Recognition of ClpS by a nanobody

A binder for this site on ClpS, the ATP-dependent Clp protease adapter protein from Mycobacteriales, has to satisfy a chemically mixed surface. Tryptophan and methionine side chains on the target's strands lie near charged residues on its helices. Covering nonpolar groups is generally favorable, but any polar group that loses its water in the process needs a new partner.

The target sequence is: MGLCNTNLTLSAAQATPEAVEYTEILEAEDRPWVTVVWDDPVNLMHYVTYIFQKLFGYSKAKATELMLQVHNEGKAVVSSGSRDKMEHDVRRLHAAGLWATMQRDD

The starting binder, a nanobody of 123 residues, is: QVQLQESGGGLVQAGGSLRLSCTTSGRTFSLAVMSWFRQAPGEEREFVGAINLRGDSTYYADSVKGRFTISRDNAKNTFYLQMNSLKTEDTAVYYCAASKELLSISEEFFDYWGQGTQVTVSS

Folding the sequences together gives this model.
């Protein structure tokens, strides 16, 4: 994979062993799926922020922005990609105790 | 196998209230979510709300939030949709649905469906 491709993973093996999965996301871009996290009264705001950072690698600022969107607007899109990738993300969120669903990004 | 049966539909004036019931039977121990959907004439079936069977958290479509409430009575294996402040736009056939896995609110992800109950809101 060259530096001119969308798979810029050559120098960061631990951060990029999933280059195949990244490529799969790009191949599904026409009508991608999204994962939506819904407001849930049992989860504390700082815990939601932590989970967004842990699972998706967001900065604290971005994770906080998404958490506030969940809190204030009832839901937020937290990831996008192929159907299989979003199924995985939904299951990880459920394992962390968050309410999440997936849908097509129309 | 899971069986679902709705009841409680009928005719009600705008601004009124109605409570729908969904009675469940069969192998319900593996269910993860119960949802209500509705279908107005000529429209696609749309999500109304859901209850996560782990912890009983509830979630609603924006069009019904604050007016509709989902609850359950485990002793009766029954789920309820309390509909308040009804509008003519709420006229539809209402369905309860269930799934073993909580992946989506799209109807294609629900394996078990009731036959539906008609709600008609007159102006």
């Amino acid at each position: 994979m060259g530096l001119c491709n969308t798979n810029l993973t050559l120098s960061a093996a631990q951060a990029t062993p999933e280059a195949v999965e990244y490529t799969e996301i790009l191949e599904a871009e026409d009508r991608p799926w999204v994962t939506v996290v819904w407001d849930d009264p049992v989860n504390l705001m700082h815990y939601v922020t932590y989970i967004f950072q842990k699972l998706f690698g967001y900065s604290k600022a971005k994770a906080t922005e998404l958490m506030l969107q969940v809190h204030n607007e009832g839901k937020a899109v937290v990831s996008s990609g192929s159907r299989d990738k979003m199924e995985h993300d939904v299951r990880r969120l459920h394992a962390a105790g968050l309410w999440a669903t997936m849908q097509r990004d129309d | 196998q899971v069986q679902l049966q709705e009841s409680g539909g009928g005719l009600v004036q705008a601004g009124g209230s109605l409570r729908l019931s969904c009675t469940t039977s069969g192998r319900t121990f593996s269910l993860a979510v119960m949802s209500w959907f509705r279908q107005a004439p000529g429209e696609e079936r749309e999500f109304v709300g859901a209850i996560n069977l782990r912890g009983d958290s509830t979630y609603y479509a924006d069009s019904v939030k604050g007016r509709f409430t989902i609850s359950r009575d485990n002793a009766k294996n029954t789920f309820y949709l309390q509909m308040n402040s009804l509008k003519t736009e709420d006229t539809a056939v209402y369905y309860c649905a269930a799934s073993k896995e909580l992946l989506s609110i799209s109807e294609e992800f629900f394996d078990y469906w009731g036959q539906g109950t008609q709600v008609t809101v007159s102006s």

All structures and binding effects here are computed, not measured. Numbering runs sequentially along each chain and follows no antibody scheme. Mutations are always in the binder, and each variant is made from and compared with the parent, the best design up to that point.

The starting binder engages mainly through its CDR3 loop. Its L103 and S104 hydrogen-bond to the backbone of target M102, and its E101 forms a salt bridge with target R91. Binder L102, I105 and F109 add side-chain packing, as does Y59 of CDR2.

Relative to the parent, F109Y is predicted to leave the association essentially unchanged. Either ring rests against target W33 and R83, and tyrosine also touches target M102 and hydrogen-bonds to R83 and E87. Elsewhere, binder Y59 gains a hydrogen bond to target W99, and binder E108 a salt bridge with target R83. These polar contacts may only repay the cost of shedding water. Phenylalanine stays.

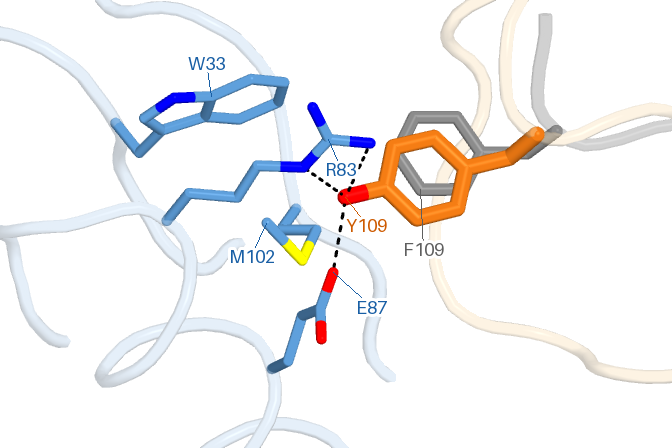
F109Y, with the old side chain in gray, the new one in orange, and target W33, R83, E87 and M102 in blue. Only one of the repeated predictions is pictured each time, with dashes for its possible hydrogen bonds; a bond that most other predictions lack is treated as absent in the text.

With N52V, in CDR2, the binder is predicted to outperform the parent. Asparagine only grazes target W99, whereas valine settles against it, and binder F109 gains contact with target M102. A small nonpolar side chain plausibly suits the indole better than an amide that prefers to stay hydrated. This variant becomes the parent.

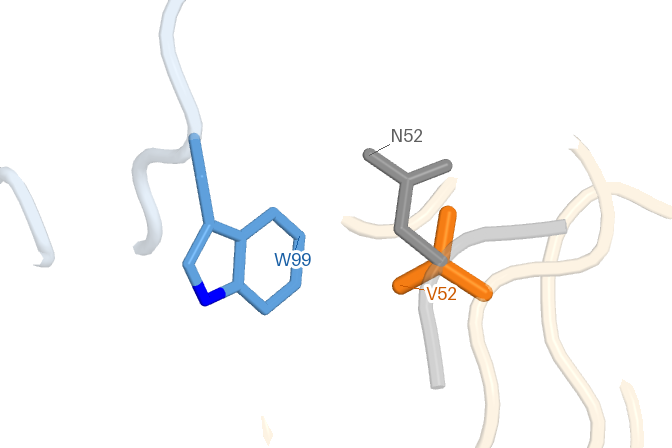
N52V beside target W99.

Once S106M is introduced, binding is expected to stay about level with the parent. This CDR3 serine has no lasting contact with the target, while the longer methionine reaches target Q103. The added contact may be too small to offset the cost of ordering a flexible chain, and the mutation is not kept.

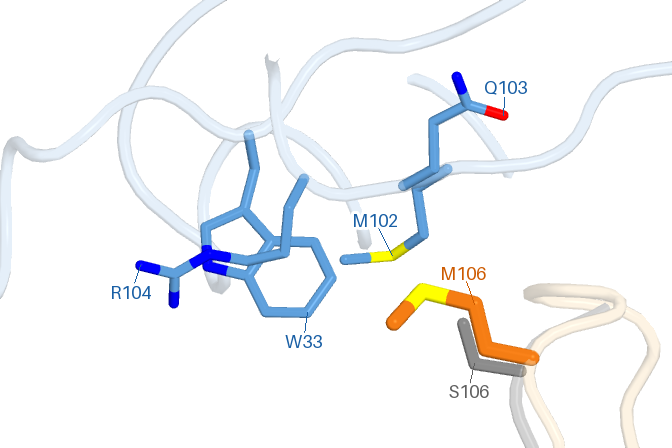
S106M with target W33, M102, Q103 and R104.

Calculations indicate that Y59W with L103H strongly disfavors complex formation. In the parent, binder Y59 lies against target W99, and binder L103 sits among target E87, V90, R91 and M102. The variant cannot be placed reliably on the target, so its contacts are unknown. Histidine may be too polar for the leucine's niche, or tryptophan too large for its position, but the pair does not separate these effects. Neither is retained.

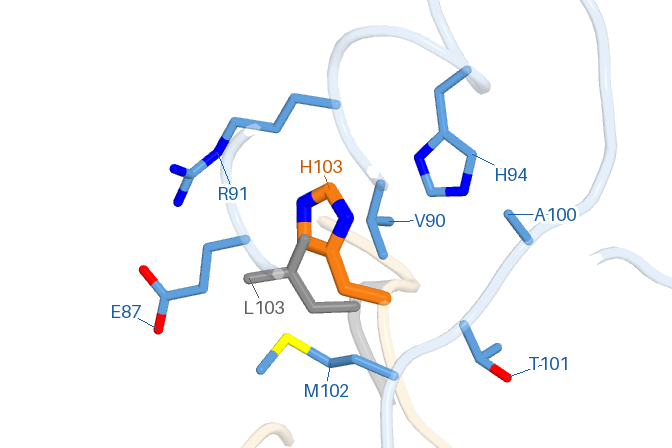
L103H laid onto the parent's pose, among target residues including E87, V90, R91 and M102.

For L102H with E108L, both in CDR3, predicted binding goes down sharply. The parent's L102 leans on target W99, and its E108 just brushes target W33 and R83. No dependable binding geometry emerges for the variant. The cause could be the loss of an aliphatic partner for the indole, the loss of a negative charge near the arginine, or both. The parent stands.

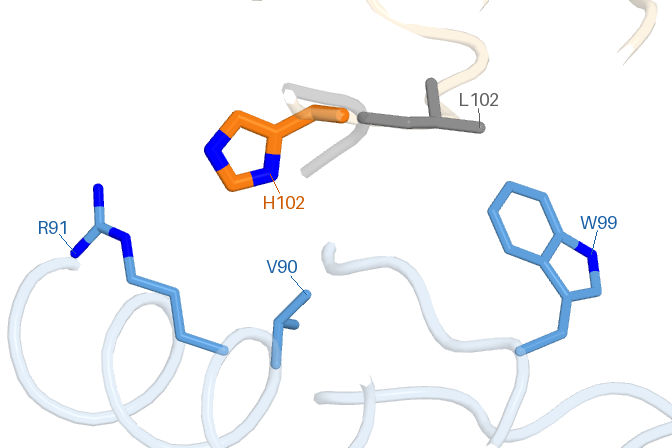
L102H laid onto the parent's pose, with target V90, R91 and W99.

Relative to the parent, Y59L makes little difference to the modelled association. Tyrosine contacts target W99, and leucine contacts both that residue and target W38. Binder D62, in the framework, gains a salt bridge with target K75, while binder L102 and I105 both reach target T101. The extra contacts bring no evident advantage, and the variant is set aside.

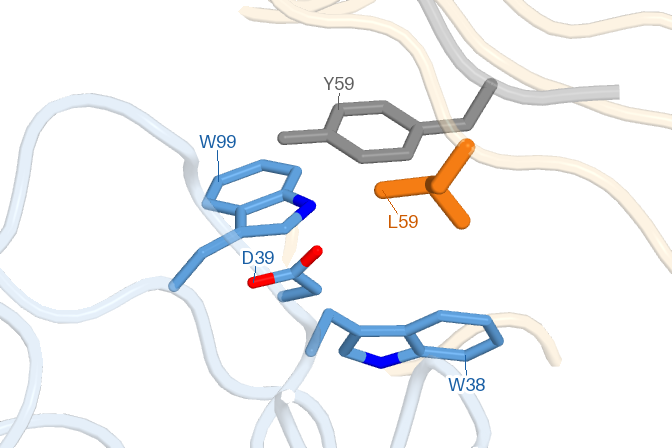
Y59L with target W38, D39 and W99.

With S104E, the binder is predicted to fall far short of the parent. Serine fits against target M102 and hydrogen-bonds to its backbone, while the glutamate variant has no trustworthy placement. A longer, charged side chain that cannot donate a hydrogen bond is probably ill suited to such a close approach to a strand. Serine is retained.

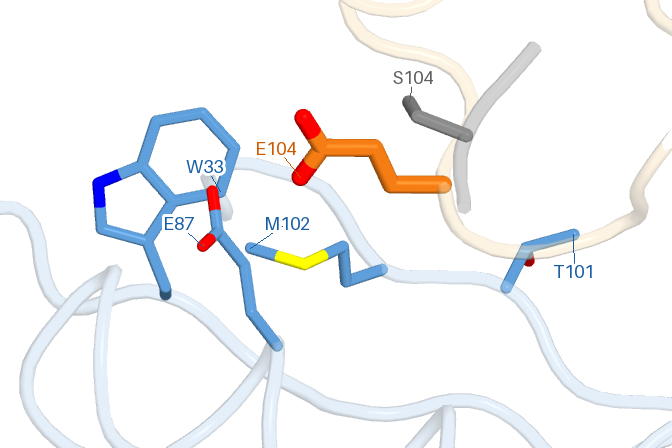
S104E with target W33, E87, T101 and M102.

Once Y59L and L103Q are combined, binding is expected to decrease greatly. The model no longer settles on an arrangement, and the variant is dropped. Because Y59L alone is tolerated in this parent, L103Q is the likely cause. Leucine can pack against target V90, M102 and the hydrocarbon stems of E87 and R91, so its niche is probably less polar than those charged neighbors suggest, and a poor place for an amide.

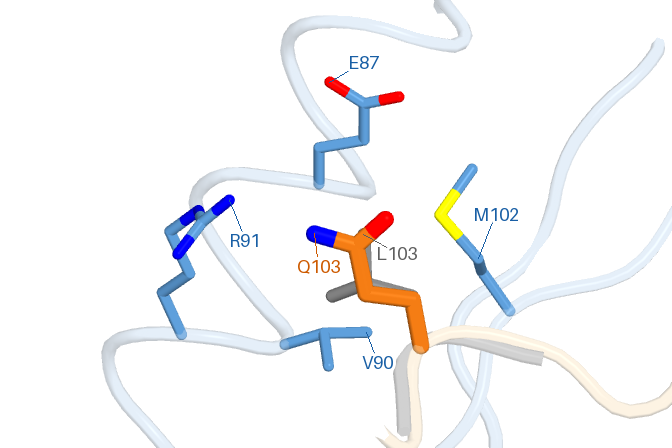
L103Q with target E87, V90, R91 and M102.

Calculations indicate that V52N with L102F is roughly neutral toward complex formation. Both positions still contact target W99, and phenylalanine extends to target T101, while binder L103 loses its packing against target M102. Since valine was preferred to asparagine earlier, phenylalanine may be compensating for the reversal. The parent is unchanged.

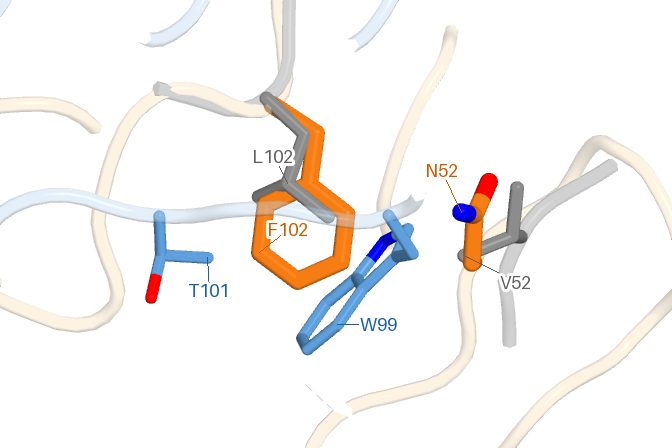
L102F and V52N with target W99 and T101.

For S104T, predicted binding drops steeply. Threonine retains a hydroxyl like the one serine offers to the backbone of target M102, yet the variant yields no credible complex and is discarded. Its extra methyl group may crowd the strand or turn the hydroxyl away. Together with the glutamate result, this suggests very little spare room.

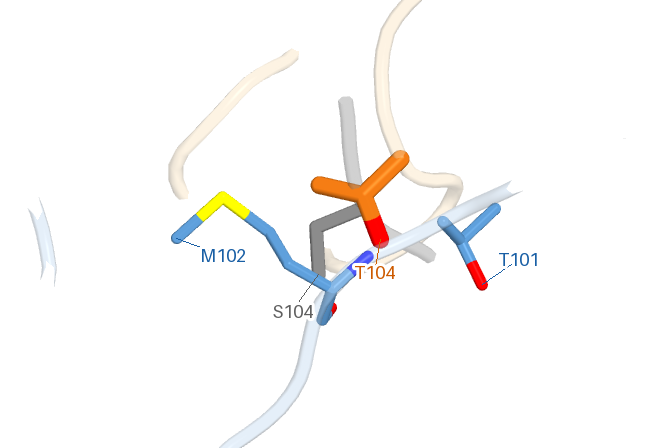
S104T laid onto the parent's pose, with target T101 and M102.

Relative to the parent, L103V with E108Q is predicted to weaken the association greatly. How this variant would sit on the target is uncertain. Valine is nonpolar, but shorter than leucine, and may fail to fill the space by target E87, V90 and R91. Binder E108 only skims target W33 and R83, which makes L103V the stronger suspect, although the lost charge cannot be excluded. Neither mutation is carried forward.

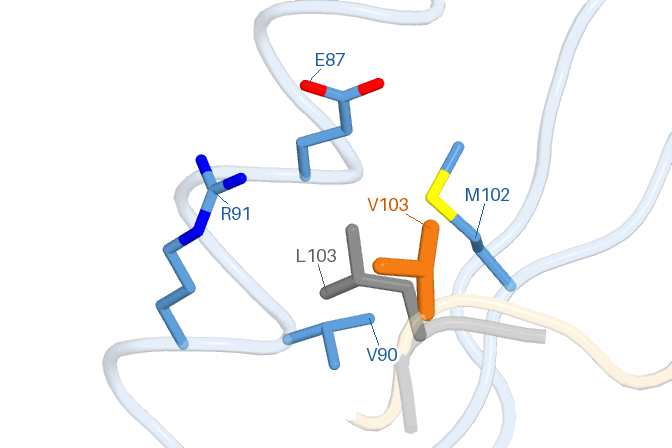
L103V laid onto the parent's pose, with target E87, V90, R91 and M102.

With Y59L and S106M together, the binder is predicted to outperform the parent by a wide margin. Binder position 59 trades target W99 for W38, and methionine spans target W33, Q103 and R104, where serine had no stable partner. Binder S57 gains a hydrogen bond to target W99, and binder D62 pairs with target K75. The binder's L102 shifts from target W99 to T101, and its F109 loses contact with target M102.

Each mutation alone is about neutral in the same parent, so the gain belongs to the combination. The methionine's wider reach and the hydrogen bond from binder S57 appear in neither single variant, which suggests that the two loops settle together into a better fit. This variant becomes the parent.

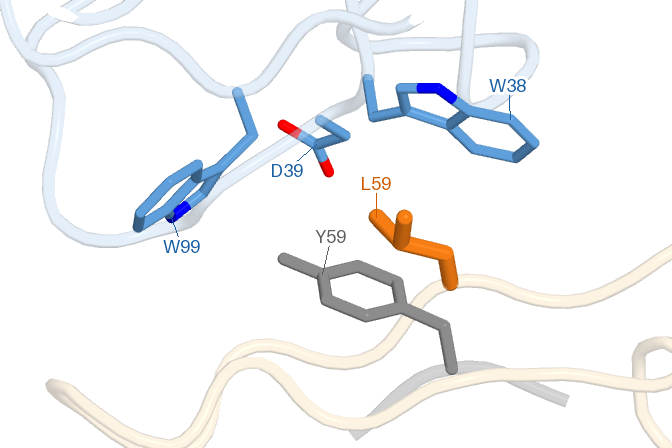
Y59L in the variant also carrying S106M, with target W38, D39 and W99.

Once S104A is introduced, binding is expected to fall far below that of the new parent. Alanine still touches target M102 but lacks the hydroxyl that bonds to its backbone. Binder L103 also exchanges packing against target M102 for R91, and binder M106 loses target Q103. Small size is apparently not enough: the position seems to need both compactness and a hydrogen-bond donor. Serine stays.

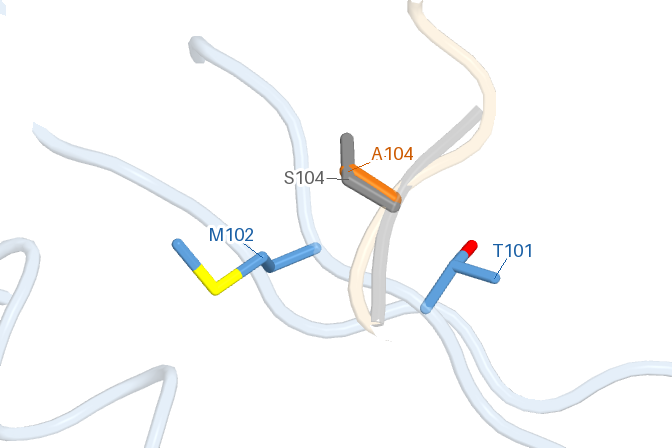
S104A with target T101 and M102.

Calculations indicate that F109L strongly disfavors complex formation. Phenylalanine lies against target W33 and R83, whereas the leucine variant finds no convincing orientation and is not kept. Since tyrosine was tolerated in an earlier parent, the likely requirement is an aromatic ring, whose broad face suits both an indole and a guanidinium group.

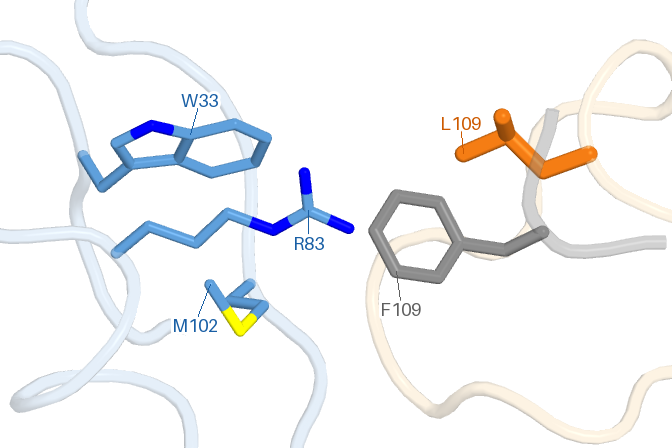
F109L with target W33, R83 and M102.

For L103S with S104W, computed binding goes down severely. The parent's leucine contacts target E87, V90 and M102, and both original residues hydrogen-bond to the backbone of that methionine. The variant's geometry is unresolved. It probably empties a nonpolar niche while forcing a large ring into a tight space, and either could suffice. The parent remains.

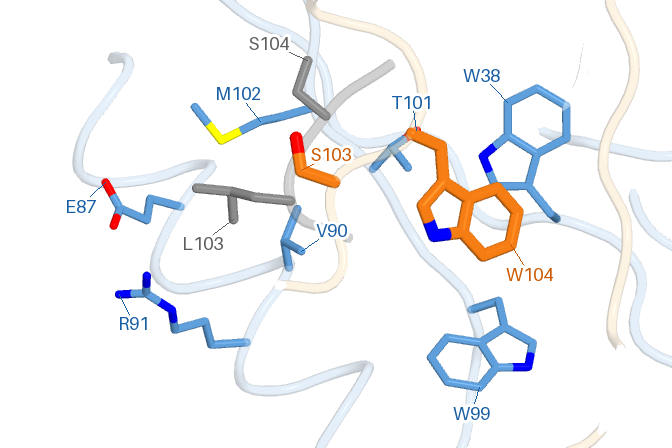
L103S and S104W laid onto the parent's pose, with target residues including W38, E87, V90 and M102.

Relative to the parent, V52Y with F109E greatly weakens the predicted association. The parent's valine meets target W99 and its phenylalanine meets target W33 and R83, but no reliable contacts can be assigned to the variant. Glutamate might in principle pair with the arginine, yet it removes the ring, as F109L did. Tyrosine could also be too bulky in place of valine. Both are set aside.

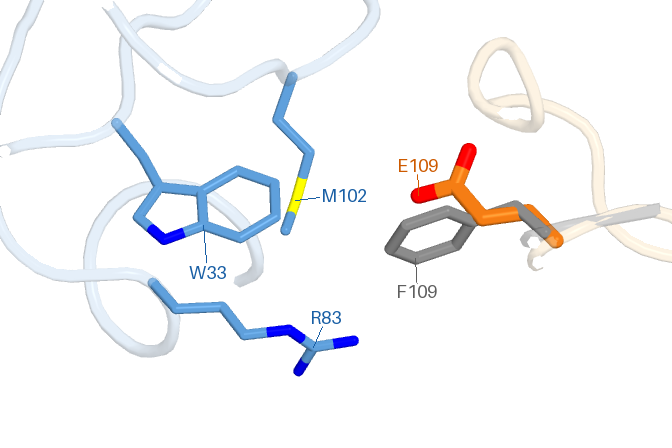
F109E laid onto the parent's pose, with target W33, R83 and M102.

With S99A and M106L, both in CDR3, the binder is predicted to outperform the parent. Leucine keeps the contacts with target W33 and Q103 but gives up R104, and binder F109 regains target M102. Neither serine nor alanine at binder position 99 touches the target consistently. Leucine may cost less to order than methionine, or alanine may help shape the loop, but the contacts do not establish which matters. Both mutations are kept.

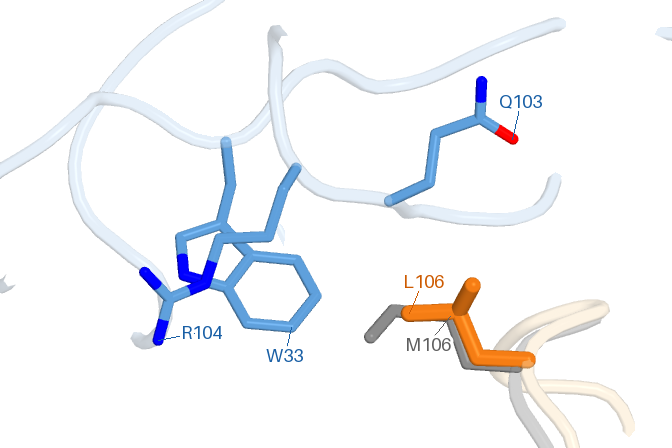
M106L with target W33, Q103 and R104.

This variant is the best of the series, carrying N52V, Y59L, S99A and S106L relative to the start. It is predicted to bind far better than the starting design, and its interface is modelled with confidence.

Its sequence is: QVQLQESGGGLVQAGGSLRLSCTTSGRTFSLAVMSWFRQAPGEEREFVGAIVLRGDSTLYADSVKGRFTISRDNAKNTFYLQMNSLKTEDTAVYYCAAAKELLSILEEFFDYWGQGTQVTVSS

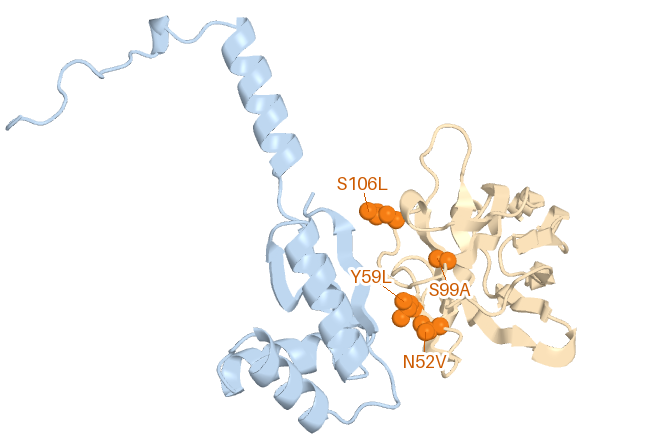
The whole final complex, with the target in pale blue, the binder in pale orange and the side chains that differ from the start as orange spheres.

Against this target, the predictions favor a CDR3 that hydrogen-bonds to the backbone of target M102 and surrounds it with well-fitted nonpolar groups. Binder positions 103, 104 and 109 appear to carry the interface, with leucine at 103 beside target E87 and V90, serine at 104 against the strand, and an aromatic ring at 109 against target W33 and R83.

Around this core, they favor valine at binder position 52 for target W99, and leucine at 59 for target W38 in combination with leucine or methionine at 106 for target W33 and Q103. Leucine or phenylalanine serves at binder position 102. The best design also has binder I105 against target W38 and T101, and salt bridges from binder D62 and E101 to target K75 and R91, though these binder residues were never varied.

The predictions argue against enlarging binder S104 or removing its hydroxyl, against losing the ring at 109 and, on the evidence of paired mutations, against polar or shorter side chains at 103. They also give little reason to judge a mutation by added contacts alone, since its value can depend on what changes in another loop.